Mutations in a nanobody directed at an acyl carrier protein

A surface crowded with aspartate and glutamate is hard to bind, because carboxylates give up their water reluctantly and the nonpolar side chains must be reached between them. The site considered here, on the acyl carrier protein of an Omnitrophica bacterium, posed this problem. No measurements entered this account; structures and outcomes alike were computed.

Target sequence: MGTKEEVVSLICEVFDVKEDEVNMDVSLYDSLGVDSTEMVELRVAINKKLGINLSQGEISNRHTPNQIIEIVEKKKSS

Starting nanobody: QVQLQESGGGLVQPGGSLRLSCAASGSISSDYVVGWYRQAPGKQREPVAISYVDGSPTYAEPVKGRFTISRDNAQNKVYLQMNSLKPEDTAVYYCWLGLRDERRSSWGQGTQVTVSS

Predicted starting complex, target first:
């Protein structure tokens, strides 16, 4: 399972939405109304599932799912 | 649940123009984000234009300066004005609407745009 699929799956799980409700090109705030507390939950879930260490603020609700995937991919490479 | 229906597609010559329309039906009681996407044969669906809650637009690079997204909130319609059309714009065009406060979204069924001489 690639990074894209893993991140989208976690977005669906954490925010309780279906995959077809995730717009890859609109921010989580603009599309789903995700707040800062929910973004902490997503960050923790990503770190745990993927074994990486995103710091506070590296992802935010102003990021799109595509941007989050790009950030995660860069983190996995460093 | 919001239902979306696109219209205004068709066959047009290179350099021509089309105006796509997306009619939203159902209850829309919150702010929404709306966009146009396209899918050419053998390619993945890609964003074309997105209009945010505050009305600000973004455009994909290949269409900047040629396409304009607009909306009529009173009629629950969204438009894509497509000018200076190229054969590369040939695709099925879909509208998408996201109801931020309800965490729901909808896709239209698509309208074919063919740019050919």
């Amino acid at each position: 399972m690639g990074t894209k699929e893993e991140v989208v799956s976690l977005i669906c799980e954490v925010f309780d939405v279906k995959e077809d409700e995730v717009n890859m090109d609109v921010s989580l705030y603009d599309s789903l109304g995700v707040d800062s507390t929910e973004m902490v939950e997503l960050r923790v879930a990503i770190n745990k599932k993927l074994g990486i260490n995103l710091s506070q603020g590296e992802i935010s609700n102003r990021h799109t799912p595509n941007q989050i995937i790009e950030i995660v991919e860069k983190k996995k490479s460093s | 649940q919001v239902q979306l229906q696109e219209s205004g597609g068709g066959l047009v010559q290179p350099g021509g123009s089309l105006r796509l329309s997306c009619a939203a039906s159902g209850s829309i009681s919150s702010d929404y984000v709306v966009g146009w996407y396209r899918q050419a044969p053998g390619k993945q669906r890609e964003p074309v234009a997105i209009s945010y809650v505050d009305g600000s637009p973004t455009y994909a690079e290949p269409v900047k300066g040629r396409f304009t997204i607009s909306r009529d909130n009173a009629q629950n319609k969204v438009y894509l004005q497509m000018n200076s059309l190229k054969p590369e714009d040939t695709a099925v065009y879909y509208c998408w609407l996201g109801l931020r406060d309800e965490r729901r979204s909808s896709w239209g069924q698509g309208t074919q745009v063919t740019v050919s001489s």

Numbering ran sequentially along each chain, following no antibody scheme. Every mutation was made in the nanobody and judged against the template, the best design up to that round.

In round 1, V33M in CDR1 weakened predicted engagement with the target. Valine had rested against target V26 and D30, whereas the variant could not be placed reliably. The longer methionine may have lacked room.

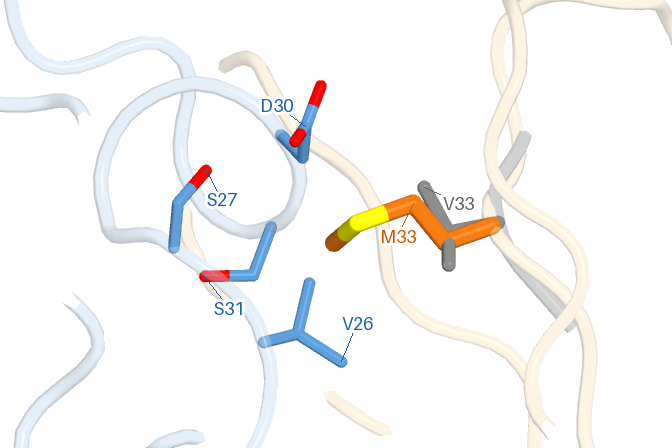
V33M overlaid on the template's pose near target V26 and D30, with the old side chain gray, the new one orange and target residues blue. Throughout, dashed lines are the polar contacts of just the one model drawn; the text follows the consensus of the predictions, so the two can differ.

Round 2, R100Y+R103S in CDR3, brought a decline in predicted affinity. Binder R100 had lain along target Y29 to G33 and paired with D30, while binder R103 had touched target V17 and L32 and paired with E38. No dependable pose remained. Losing salt bridges to an acidic surface was a plausible cause, but neither mutation could be blamed alone.

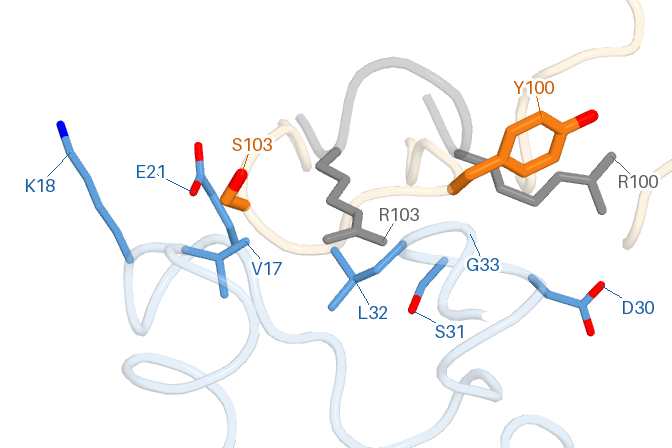
R100Y+R103S overlaid on the template's pose near target V17, D30 and L32.

In round 3, D31N in CDR1 was computed to be favorable and was carried forward. Neither side chain touched the target steadily, so contacts did not explain the gain. Removing a negative charge may have eased long-range repulsion.

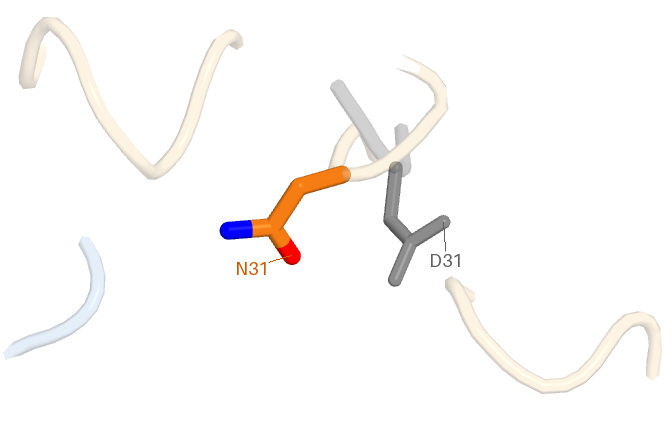
D31N, with no target residue near enough to draw.

In round 4, S105T in CDR3 was predicted to bind worse than the template. Serine had formed hydrogen bonds with target E21 that involved the backbones of both residues. The variant had no convincing placement, perhaps because the added methyl group crowded this close approach.

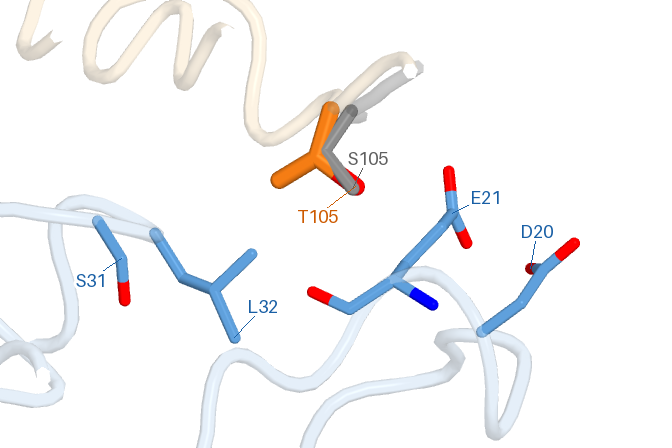
S105T beside target D20, E21, S31 and L32.

In round 5, R103G was expected to weaken binding. Arginine had lain against target V17 and L32, hydrogen-bonded to the L32 and G33 backbone, and formed a salt bridge with E38. Glycine had no side chain for these tasks, and the pose became uncertain.

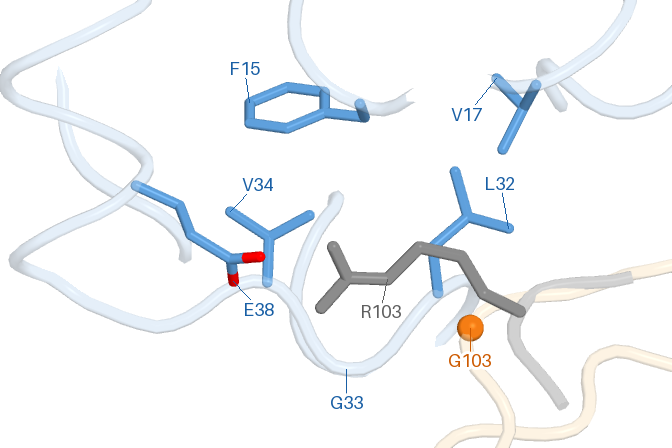
R103G among target V17, L32, G33 and E38.

In round 6, G98E in CDR3 made predicted engagement fade sharply. Glycine had only grazed target S31, and the variant found no reliable fit. Glutamate probably added bulk where space was short, along with a repulsive charge.

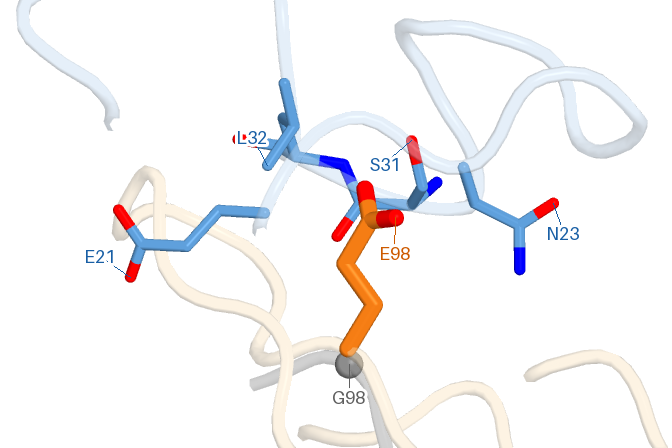
G98E overlaid on the template's pose near target E21, N23 and S31.

Round 7, V33T+R100P, improved predicted affinity, and both mutations entered the template. Threonine, shaped like valine but bearing a hydroxyl, replaced packing against target D30 with a hydrogen bond to its backbone. Proline kept contact with target D30 but gave up arginine's hydrogen bonds to the target backbone at Y29 and D30. The new bond or a stiffer CDR3 could have helped; the mutations were not tested separately.

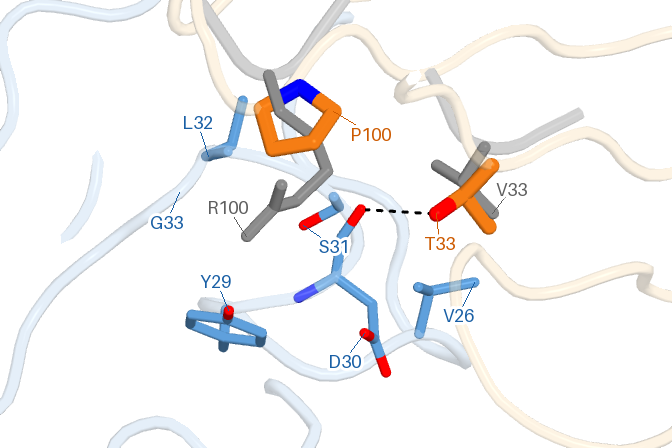
V33T+R100P beside target V26, Y29, D30 and G33.

In round 8, W96L+R103F in CDR3 was computed to be strongly unfavorable. Tryptophan had covered target N23, V26 and S31, and arginine had bonded to target E38 and the backbone of L32 and G33. The variant could not be positioned with confidence. Leucine offered less surface and phenylalanine no polar groups, and either could have contributed.

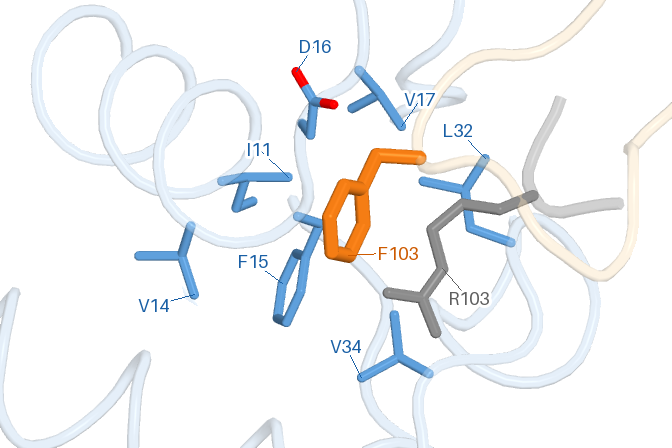
R103F overlaid on the template's pose near target F15, V17 and L32.

In round 9, R103Y was predicted to bind far worse than the template. No trustworthy pose emerged. Despite its hydroxyl, a rigid, neutral tyrosine apparently could not replace arginine's bonds to the target backbone and E38.

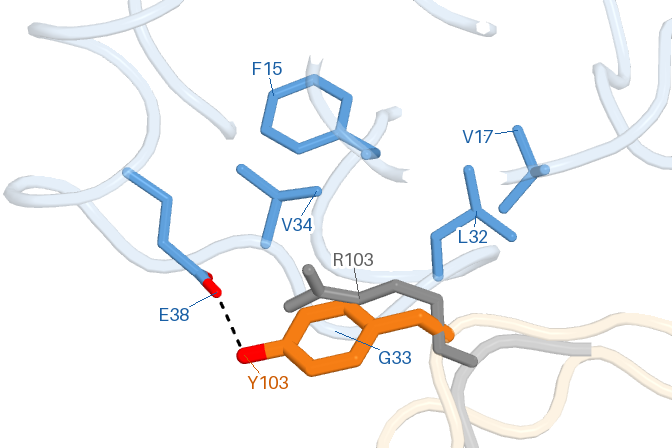
R103Y among target V17, L32, G33 and E38.

In round 10, V34A in the binder's CDR1 was expected to improve binding and was retained. Neither residue made a lasting target contact. Elsewhere, binder Y37 gained a hydrogen bond to target D25, binder L99 gained a backbone-to-backbone bond with target S31, and binder P100 lost contact with target D30. The smaller side chain may have acted indirectly, letting the loops settle differently.

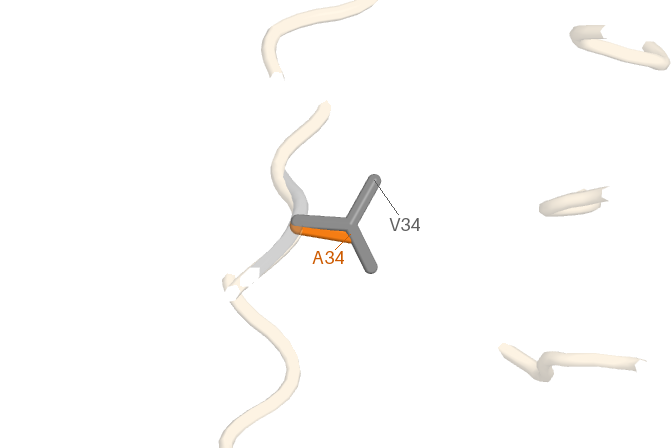
Binder V34A, with no target residue near enough to draw.

In round 11, S105K greatly diminished predicted engagement. Serine's hydrogen bonding with target E21 gave way to an ill-defined pose. Although lysine complemented the nearby acids in charge, it was probably too large for the position.

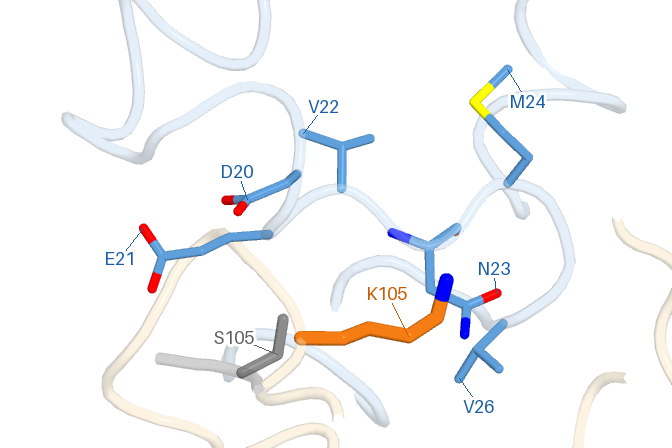
S105K overlaid on the template's pose near target D20, E21 and N23.

Round 12, Y52D in CDR2, brought a steep decline in predicted affinity. The tyrosine had leaned on target D30, and the variant had no credible placement. Aspartate presumably both removed that packing and set like charges face to face.

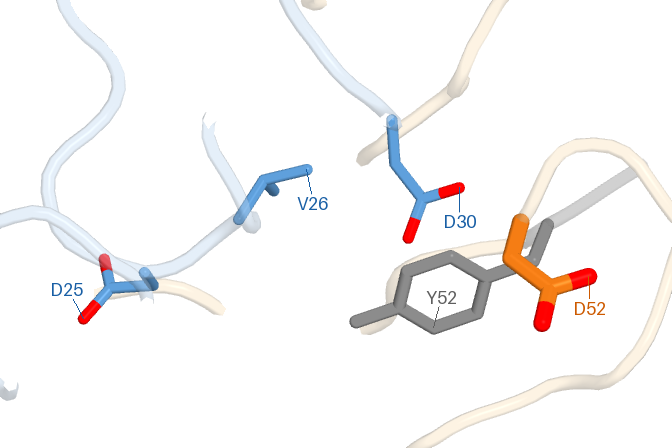
Y52D overlaid on the template's pose near target D25, V26 and D30.

In round 13, R103L was computed to be highly unfavorable. Leucine still touched target L32 and G33, but lost the hydrogen bonds to their backbone, the E38 salt bridge and the packing against target V17 and V34. Binder Y37 also lost its bond to target D25. Nonpolar contact alone thus seemed insufficient here.

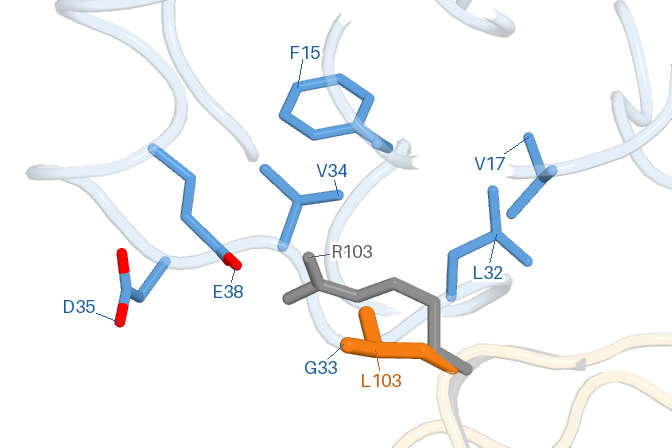
R103L among target V17, L32, G33, V34 and E38.

In round 14, L99A in CDR3 was predicted to bind much worse than the template. The backbone-to-backbone bond with target S31 dwindled to a glancing contact. Because alanine has the same backbone groups, the leucine side chain may have served to hold the loop in position.

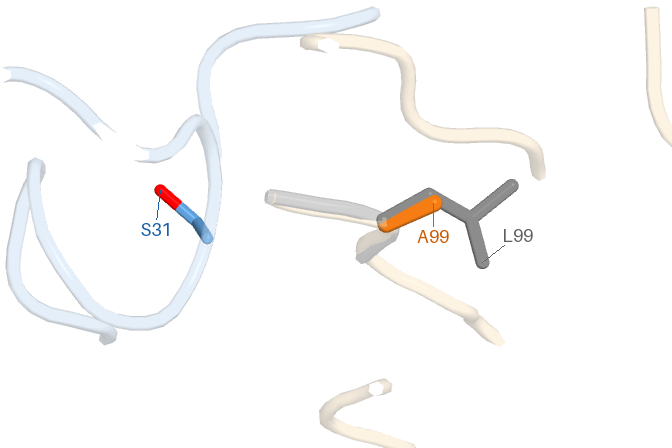
L99A beside target S31.

In round 15, S105R was expected to weaken binding severely. Where serine had bonded to target E21, arginine yielded no secure pose. Together with the threonine and lysine results, this suggested that small size mattered more here than charge.

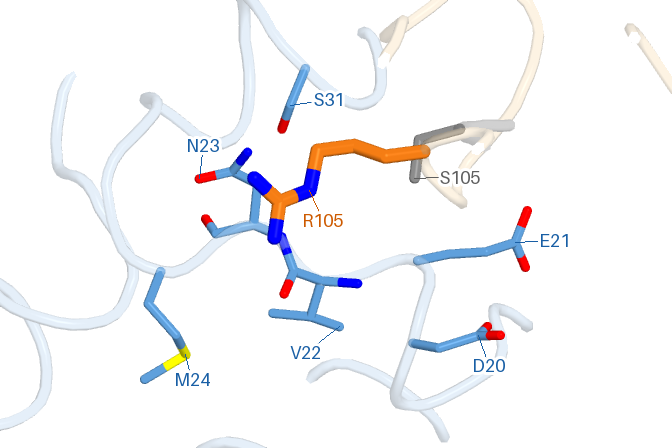
S105R overlaid on the template's pose near target D20, E21 and N23.

In round 16, R104V in CDR3 sharply reduced predicted engagement. Arginine had formed a salt bridge with target E21 and a hydrogen bond to the D16 backbone, whereas valine merely brushed target E21 and S31. Binder Y37, L99 and R103 also lost their respective interactions with target D25, S31 and V34, suggesting that binder R104 steadied the wider interface.

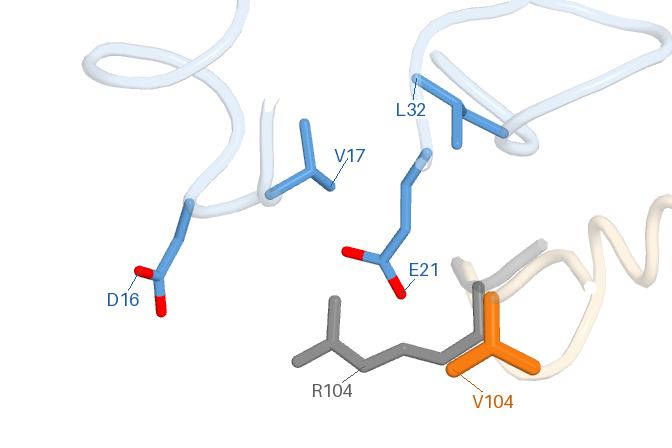
R104V beside target D16, V17, E21 and L32.

Round 17, I50W in CDR2, produced a large drop in predicted affinity. Isoleucine had sat against target V26. Tryptophan met target D25 instead, and binder P47 lost its own contact with that residue. The bulky ring apparently traded a well-matched nonpolar pairing for a poorer one and displaced a neighbor.

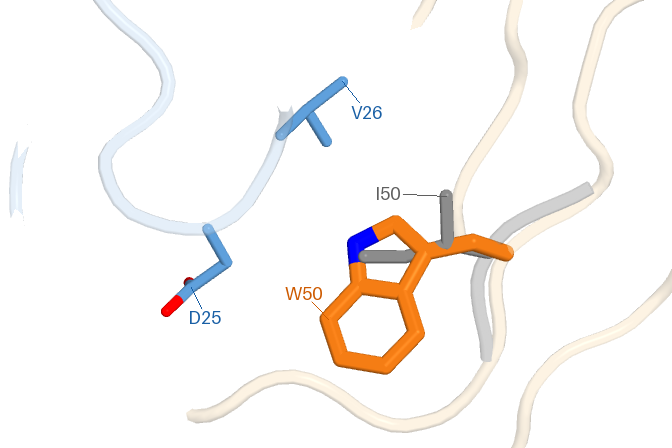
I50W beside target D25 and V26.

The best design overall was the template from round 10, D31N+V33T+V34A+R100P. It was predicted to bind far better than the starting nanobody, and its interface was modelled with confidence.

Final sequence: QVQLQESGGGLVQPGGSLRLSCAASGSISSNYTAGWYRQAPGKQREPVAISYVDGSPTYAEPVKGRFTISRDNAQNKVYLQMNSLKPEDTAVYYCWLGLPDERRSSWGQGTQVTVSS

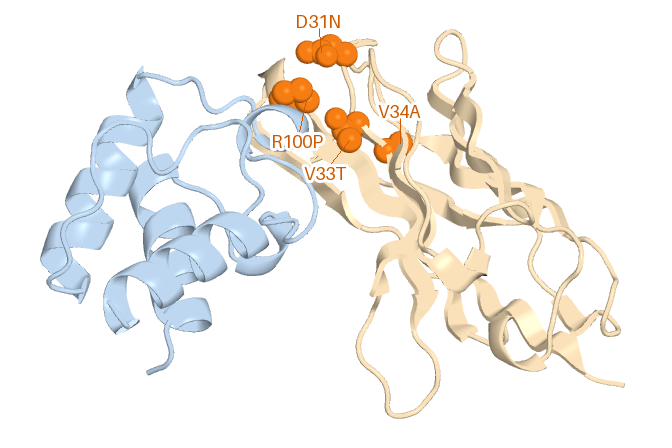
The final complex, with the target pale blue, the binder pale orange and side chains that differ from the start as orange spheres.

The predictions favored a binder with precisely placed positive charge and hydrogen bonds to the target's backbone. In CDR3, this meant arginine at 103, reaching past target V17 and L32 to E38, and arginine at 104, engaging target E21 and D16. It also meant a small serine at 105 against target E21, glycine at 98, and leucine at 99 beside target S31. Arginine at binder position 100 was dispensable, at least when proline replaced it alongside T33.

Around this core, the predictions favored a compact binder T33 and an aromatic Y52 at target D30, and a medium-sized aliphatic residue at binder position 50 against target V26. Binder N31 and A34 were preferred without steady contacts of their own. Binder W96 and framework residues Y37, P47 and W107 completed the interface but were never tested singly. The changes to avoid were added acids at binder positions 52 and 98, extra bulk at 33, 50 and 105 (even positively charged bulk at 105), trimming of L99, and neutral replacements for R103 or R104.